# A minibinder against a cysteine-rich repeat protein

The target is a cysteine-rich repeat protein from Paracoccaceae, possibly a single domain of it.

Target sequence: MRRIFGLQGLALAAMLVAQATYARADMMTACSSEVARYCANVSEGRGRVSACLASYMGQLGAACRPEVQAVGKSRLTPSYVRKVFNPAFRLALPQVCTGPAAQYCPGMTPGEGRVFACLYAYSDRVGKTCSDAAQVALKQVQ

Starting binder: MSEELRQLISLAYLFFYGGDRRFLRQLRRLQRNGTDAEILRFIRRKFRRHARDDPWAFDDDDDDFFRAR

Folding the sequences together gives this model.
């Protein structure tokens, strides 16, 4: 179910304890507070919110973090998504992206896929010069 | 349903939320009355279209995900 309204807590709480794994299966439910906390300014669509969550991997709570981590490891996930979501990829930040990264991605460590996930999350705002350079850099990752 | 497919479905909802309402409605219908294979093909097709149309999205690996058209 894509949303849980306040009514679900009253009648079903006891039953859901035994079957919570079925009820917490989707990232929108499991990560709703992290989306609100870290990704409120990210435009919806085209994978931007999901990339934002991946860029905050170390700060995700216990219900959310496993869902986002699993995406980066799954063989069913498209390779370009795995690259953006998998912090094991190491990329030097293109020089033209240092300004956009400072503006939209403050405090993120360069040289990890984390910064590139964040730049993708703001891909509608980082400008064409940075976007083009980031795309070239991502294509160099083997 | 495999755990990997469940994870892909979860990704598809978040990834395409806010801009792909027709796709998400059909995905929801397929989850009710479709097979795992139908669901997987439907999601794969959507990601393939996205990869064609989004310059950040590219497939530079020989990855089984895109071989089934």
């Amino acid at each position: 179910m894509r949303r849980i309204f306040g009514l679900q807590g009253l009648a079903l709480a006891a039953m859901l304890v035994a079957q919570a794994t079925y009820a917490r299966a989707d990232m929108m439910t499991a990560c709703s507070s992290e989306v609100a906390r870290y990704c409120a300014n990210v435009s919806e669509g085209r994978g931007r919110v999901s990339a934002c969550l991946a860029s905050y991997m170390g700060q995700l709570g216990a219900a959310c973090r496993p869902e986002v981590q699993a995406v980066g490891k799954s063989r069913l996930t498209p390779s370009y998504v795995r690259k953006v979501f998998n912090p094991a990829f190491r990329l030097a930040l293109p020089q033209v992206c240092t300004g956009p990264a400072a503006q939209y991605c403050p405090g993120m460590t360069p040289g990890e896929g984390r910064v590139f996930a964040c730049l993708y999350a703001y891909s509608d705002r980082v400008g064409k010069t940075c976007s083009d350079a980031a795309q070239v850099a991502l294509k160099q990752v083997q | 349903m495999s755990e990997e497919l469940r994870q892909l479905i979860s990704l598809a909802y978040l990834f395409f939320y806010g801009g792909d309402r027709r796709f998400l409605r059909q995905l929801r219908r397929l989850q009710r009355n479709g097979t795992d294979a139908e669901i997987l093909r439907f999601i794969r097709r959507k990601f393939r279209r996205h990869a064609r149309d989004d310059p950040w999205a590219f497939d530079d690996d020989d990855d089984d995900f895109f071989r089934a058209r």

All structures here are computer models, and every effect on binding is predicted from them rather than measured.

## The binder's first helix

Trial 1 makes the binder mutations E4L, F15G, A51V and A57I. In the starting design, E4 touches target L76, both alanines meet target Y80, and F15 lies against target R46, G47 and V81. Predicted binding is greatly reduced. No reliable pose emerges, so the cause is uncertain, but glycine both removes a ring from the interface and tends to destabilize helices.

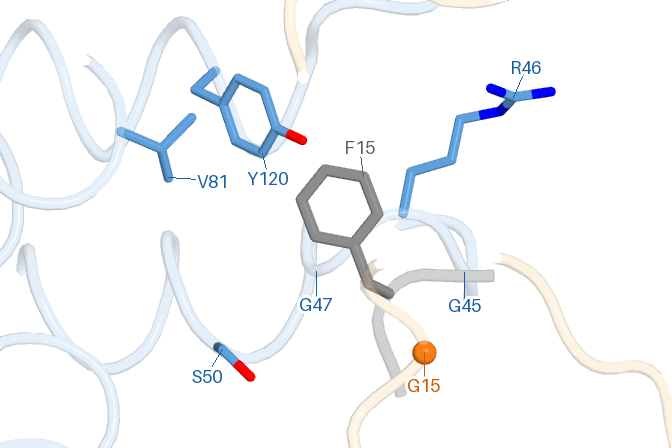
F15G near target R46, G47 and V81, with the old side chain gray, the new one orange and target residues blue. These views use one predicted model apiece and draw its polar contacts as dashes; some don't hold up in repeat predictions, and the text doesn't count them.

Trial 2 returns to the start with E4Y, L11F and A51R, replacing residues that touch target L76, V71 and Y80, respectively. The variant ranks far worse. It cannot be placed with confidence; crowding is a possible reason, since every new side chain is larger.

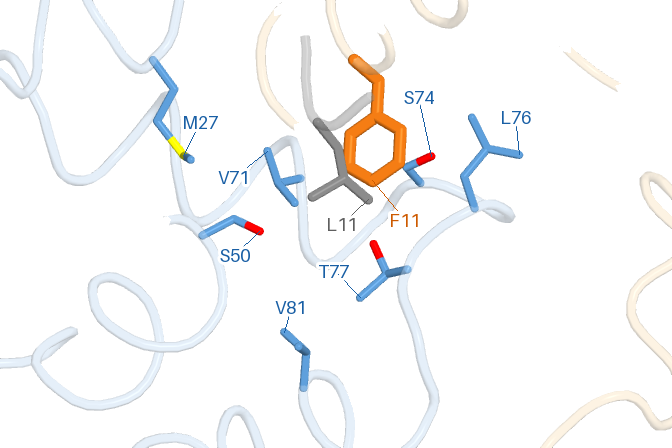
L11F beside target V71, L76 and T77.

Trial 3 combines E4R, Q7R, L8D and L11A. Binder E4 and L8 rest on target L76, Q7 on target A70, and L11 on target V71. Predicted binding is improved, and this design becomes the current lead. In a shifted pose, R7 reaches target K73 as well as A70, D8 hydrogen-bonds to target S74, and A11 still touches V71, while R4 has no stable partner. Binder L14 gains target L53 and E67. The smaller alanine may let the helix settle differently, though no mutation can be credited alone.

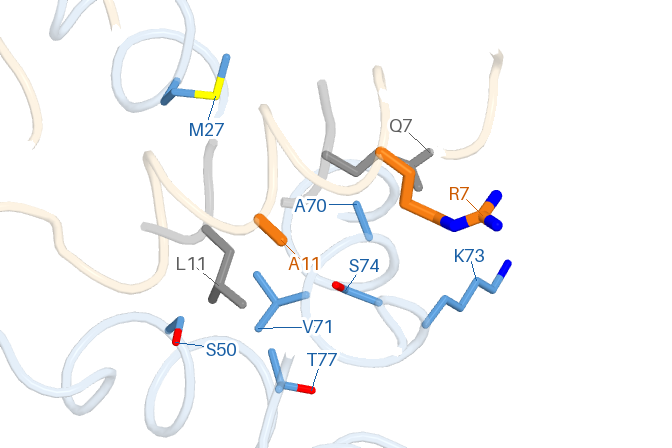
L11A and Q7R near target A70, V71 and K73.

## Around target R46, Y80 and Y120

Trial 4 applies Y17F, D54S and D60E to the current lead. Y17 contacts target M28, E44, G45 and V49, and D60 pairs with target R82. D54 forms a salt bridge with target R46 and hydrogen bonds with target Y80 and Y120. Predicted affinity decreases sharply. The binder shifts, F17 moves to target V35, and E60 loses steady contact. S54 only grazes the target, probably because serine lacks the charge and reach to sustain aspartate's network.

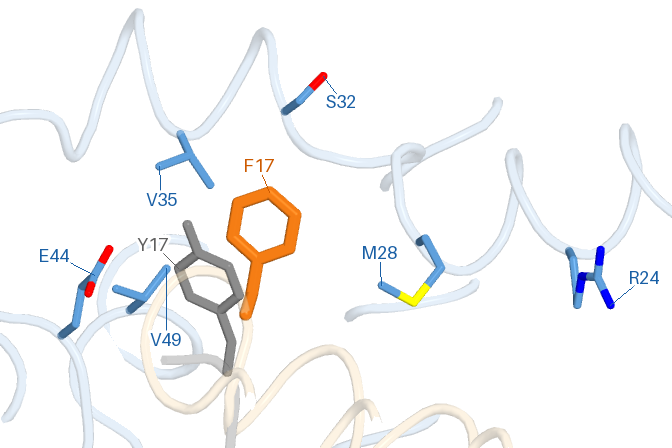
Y17F among target M28, V35, E44 and V49.

Trial 5 tests G18Q, R28H and D54N. Binder G18 just brushes target E44, R28 pairs with target D26, and D54 links target R46, Y80 and Y120. The design is predicted to bind much worse. Q18 gains a backbone hydrogen bond to target G45, while H28 has no lasting contact. N54 keeps the bonds to both tyrosines but loses the salt bridge, hinting that charge matters here as well as shape.

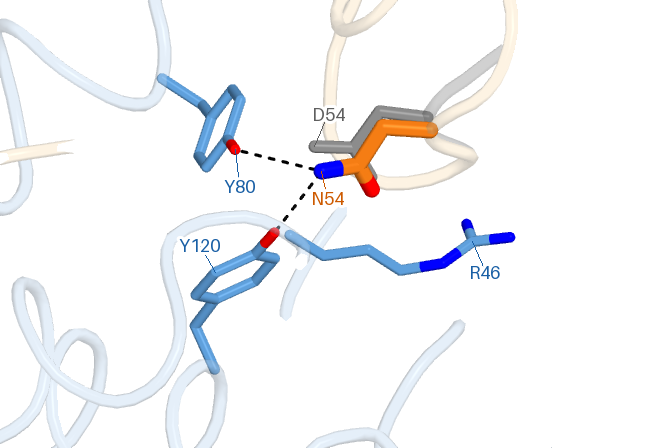
D54N with target R46, Y80 and Y120.

## The binder's aromatic side chains and their neighbors

Trial 6 introduces S10A, Y17R, F47N and W56R. S10 lightly touches target M27, E67 and A70, Y17 lies by target M28 and E44, and F47 covers target L76 and T77. W56 nestles among target Y80, L119, Y120, A134 and L138 and hydrogen-bonds to target S131. The set is expected to hurt binding severely. The model finds no dependable pose. Placing polar groups on the largely hydrophobic surfaces covered by F47 and W56 is a plausible cause.

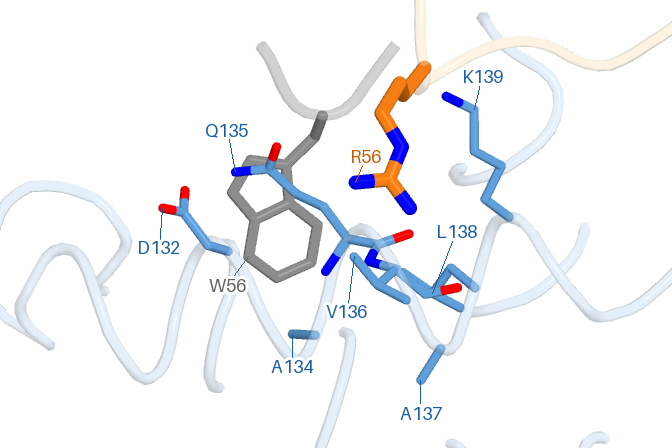
W56R near target A134, Q135 and L138, with the variant laid onto the earlier design's pose.

Trial 7 makes R7Q, F47L, D64S and R67P. Binder R7 touches target A70 and K73, F47 spans target L76 and T77, R67 skims target R75, and D64 has no steady partner. Predicted binding is strongly reduced. The pose shifts, and Q7 keeps arginine's neighbors while adding target S74. S64 and P67 make only glancing contacts. L47 holds L76 but not T77, so leucine may cover too little of this surface.

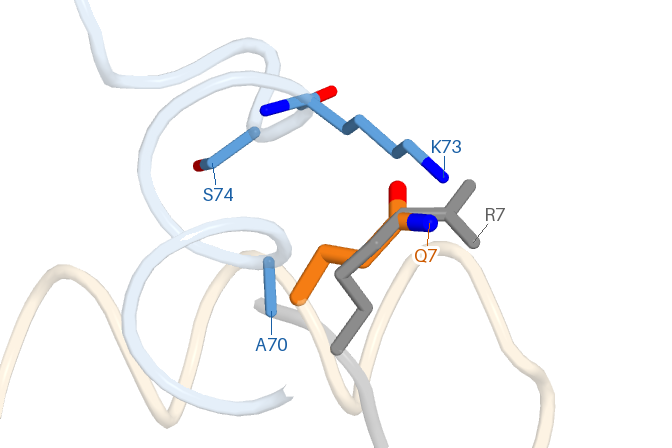
R7Q beside target A70, K73 and S74.

Trial 8 combines R7K, Y17L, D54E and F58K. R7 meets target A70 and K73, Y17 lies by target M28 and E44, D54 pairs with target R46, and F58 rests on target L138 and K139. Predicted binding is essentially unchanged, and the current lead stays. K7 loses steady contact, L17 keeps only M28, and K58 makes a backbone hydrogen bond to K139. E54 preserves the salt bridge and the bond to target Y120, which suggests that either acidic side chain can serve.

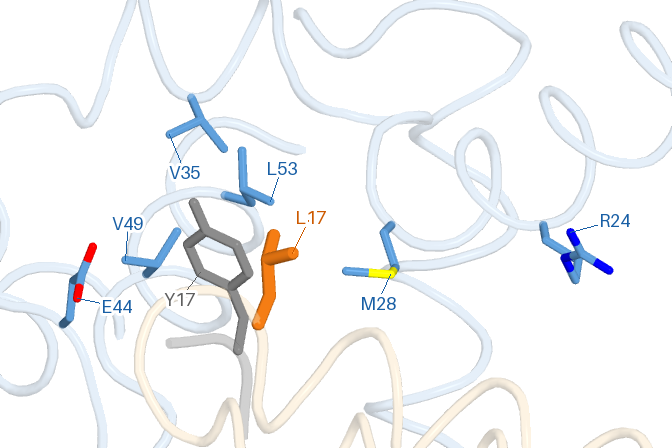
Y17L near target M28, E44 and V49.

Trial 9 tries F15H, R28F and D64S. Binder F15 lies on target R46 and G47, R28 pairs with target D26, and D64 has no fixed contact. This variant ranks much worse. H15 keeps G47 and hydrogen-bonds to target S50 but loses R46. F28 trades the salt bridge for contact with target R24, and S64 remains free. Histidine may be too small and polar to replace phenylalanine, although its effect is not isolated.

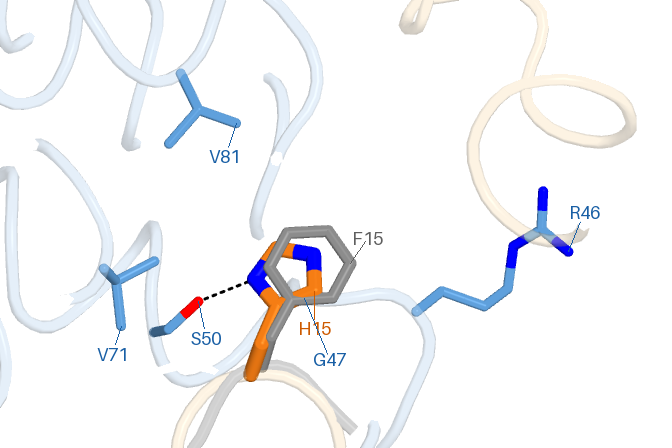
F15H among target R46, G47 and S50.

Trial 10 brings together D8M, F15L, Y17F and A57V. D8 hydrogen-bonds to target S74, F15 meets target R46 and G47, Y17 contacts target M28 and E44, and A57 touches target P78 and Y80. Predicted affinity decreases steeply. With no trustworthy pose, contacts offer no explanation. Still, glycine, histidine and leucine at binder position 15 have each accompanied a large loss, pointing to a preference for phenylalanine.

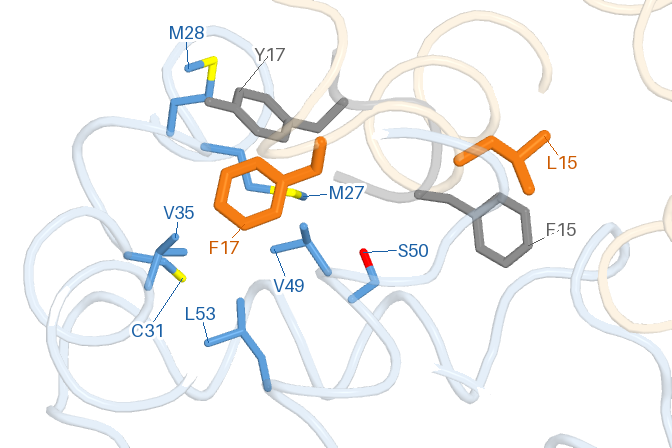
Y17F and F15L near target M28, V49 and S50.

## Hydrophobic and charged contacts across the site

Trial 11 makes L14H, H50E and D62Q. Binder L14 sits among target M28, S50, L53, E67, V68 and V71, H50 touches target R46 and P78, and D62 pairs with target R82. The design is predicted to bind far worse. E50 gains a salt bridge to R46, but Q62 loses its partner, and H14 touches only target M27, E67 and V71. The polar ring probably fits this mostly hydrophobic pocket less well than leucine.

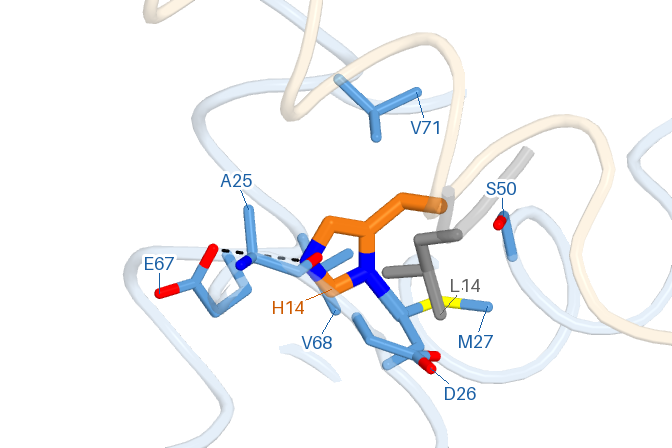
L14H among target M27, E67, V68 and V71.

Trial 12 tests L40A, D54K and D64P. L40 grazes target L76, D54 links target R46, Y80 and Y120, and D64 has no stable contact. Predicted binding is greatly reduced. None of the new residues engages the target steadily. Since the other two positions touched little to begin with, the likeliest cause is D54K, which puts a positive charge near R46.

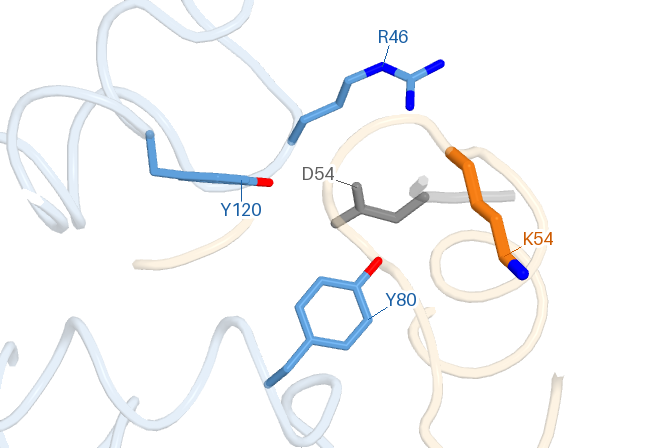
D54K near target R46, Y80 and Y120.

Trial 13 introduces Y17R, R44M and R67K. Binder Y17 contacts target M28, E44, G45 and V49, binder R44 leans on target L76, and binder R67 brushes target R75. The variant ranks about the same and is not carried forward. R17 forms a salt bridge with E44 and keeps the backbone bond to G45, perhaps offsetting the lost packing. M44 still covers L76, and K67 makes no steady contact. This result suggests that Y17R was not the main problem in trial 6.

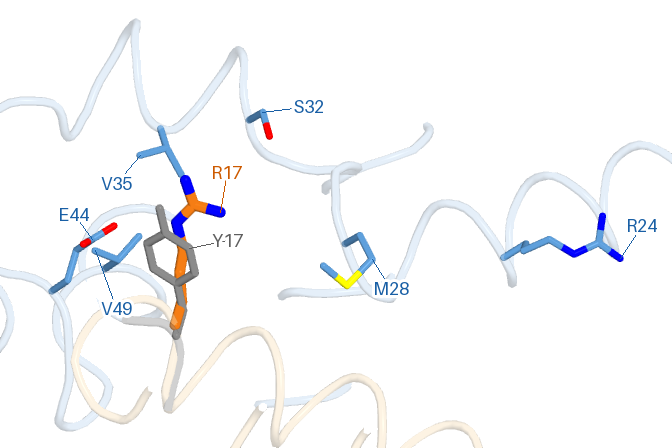
Y17R near target M28, E44 and V49.

Trial 14 combines A11L, L14E and D54S. A11 touches target V71, L14 occupies the pocket by target L53, V68 and V71, and D54 pairs with target R46. These mutations are expected to hurt considerably. The pose shifts, L11 reaches target L76 as well as V71, and S54 disengages. E14 hydrogen-bonds to target S50 but leaves leucine's hydrophobic partners, as might be expected of a charge that is costly to bury.

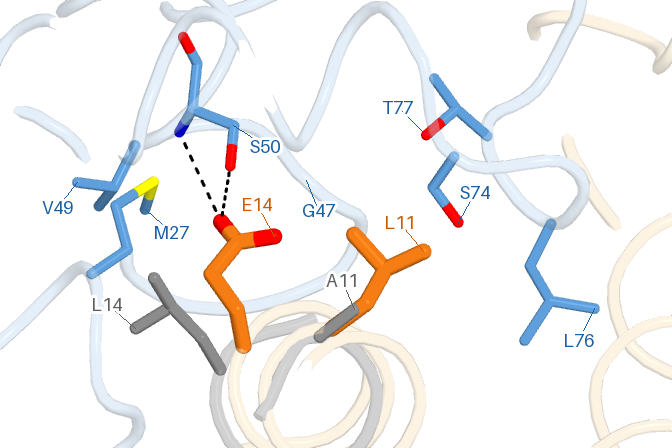
L14E and A11L near target M27, S50 and L76, with the old binder laid onto the new pose.

## The surfaces around target V49 and P78

Trial 15 makes G18Y, R28S and F47W. Binder G18 scarcely reaches target E44, R28 pairs with target D26, and F47 lies on target L76 and T77. Predicted affinity increases, making this design the current lead. Y18 packs against target V35, V49 and L53 and forms a backbone hydrogen bond with target G45. W47 extends its position's coverage to target P78 and V81. The larger rings probably bury more hydrophobic surface, though their shares cannot be separated. S28 makes no steady contact, so the D26 salt bridge appears dispensable here.

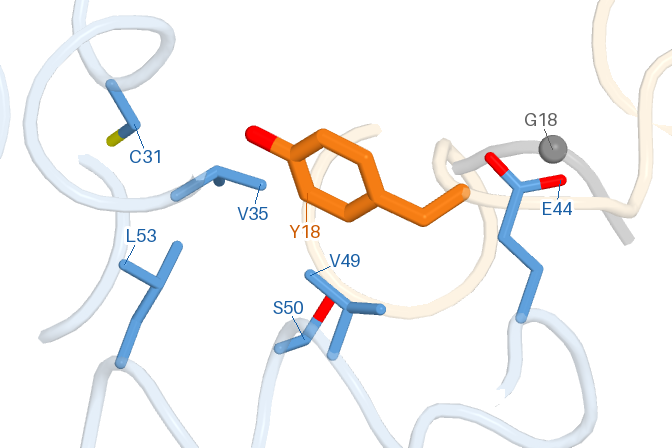
G18Y among target V35, E44, V49 and L53.

Trial 16 applies L14M, W47L and A51Y to that design. L14 contacts target S50, E67, V68 and V71, W47 spans target L76, T77, P78 and V81, and A51 touches target Y80. The variant ranks far worse. M14 keeps most of leucine's contacts and Y51 adds P78, but L47 retains only L76. As in trial 7, reduced coverage at position 47 is a likely contributor.

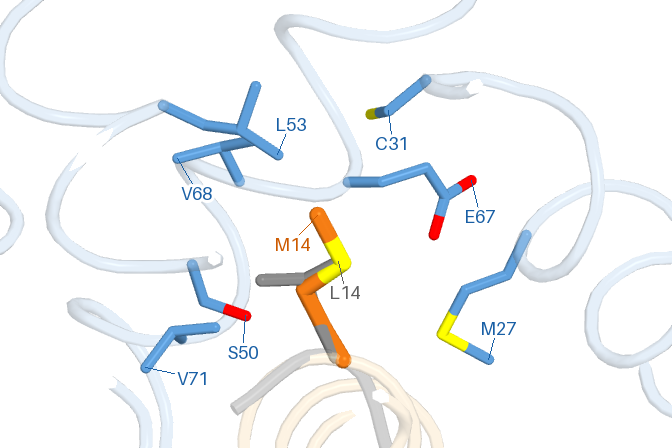
L14M among target M27, S50, V68 and V71.

Trial 17 tests Y18G, W47F and A57G. Y18 covers target V35, V49 and L53, W47 stretches from target L76 to V81, and A57 touches target Y80 and makes a backbone hydrogen bond to target Q135. Predicted binding is sharply reduced. G18 and G57 hardly meet the target, and F47 gives up P78 and V81. This supports the value of the two larger rings, although A57G may share in the loss.

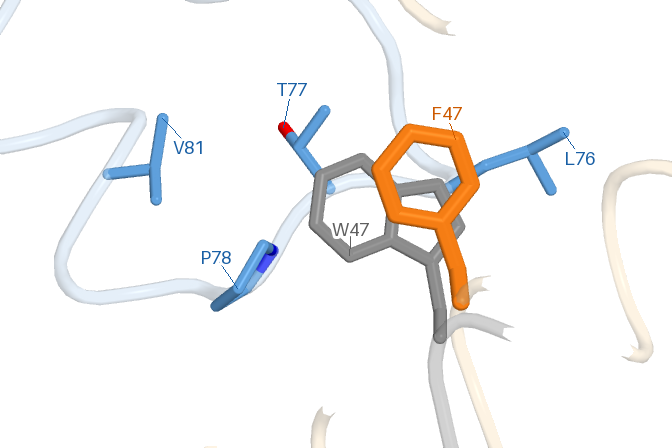
W47F beside target L76, T77, P78 and V81.

## What the target asks of a binder

The best design overall comes from trial 15 and carries E4R, Q7R, L8D, L11A, G18Y, R28S and F47W. It ranks far better than the start, and its interface is predicted with confidence.

Final binder: MSERLRRDISAAYLFFYYGDRRFLRQLSRLQRNGTDAEILRFIRRKWRRHARDDPWAFDDDDDDFFRAR

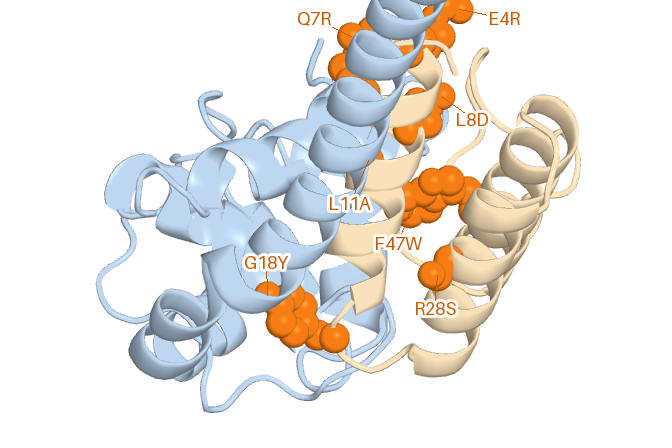
The final complex, with the target pale blue, the binder pale orange and side chains that differ from the start as orange spheres.

The predictions favor a broad hydrophobic interface supported by well-placed polar groups, though every trial changes several residues, so single assignments remain inferences. On the binder's first helix, they favor leucine at 14 against target V68 and V71, and phenylalanine at 15 against target R46, G47 and V81. Alanine at 11 and an aspartate at 8 that bonds to target S74 accompany these. Large aromatic side chains suit binder positions 18, 47 and 56: tyrosine against target V35, V49 and L53, tryptophan across target L76 to V81, and tryptophan by target L119, Y120 and L138.

Binder position 54 appears to need aspartate or glutamate near target R46, Y80 and Y120, although the final model shows D54 bonding to the tyrosines without the salt bridge. Positions 7, 17, 44, 58 and 67 tolerate some substitutions.

The predictions argue against polar or charged residues at binder position 14, smaller side chains at 15 and 47, arginine at 56, and neutral or positive residues at 54. They also favor keeping alanine at 51 and 57 beside target Y80, since every replacement tried there accompanies a large loss in predicted binding.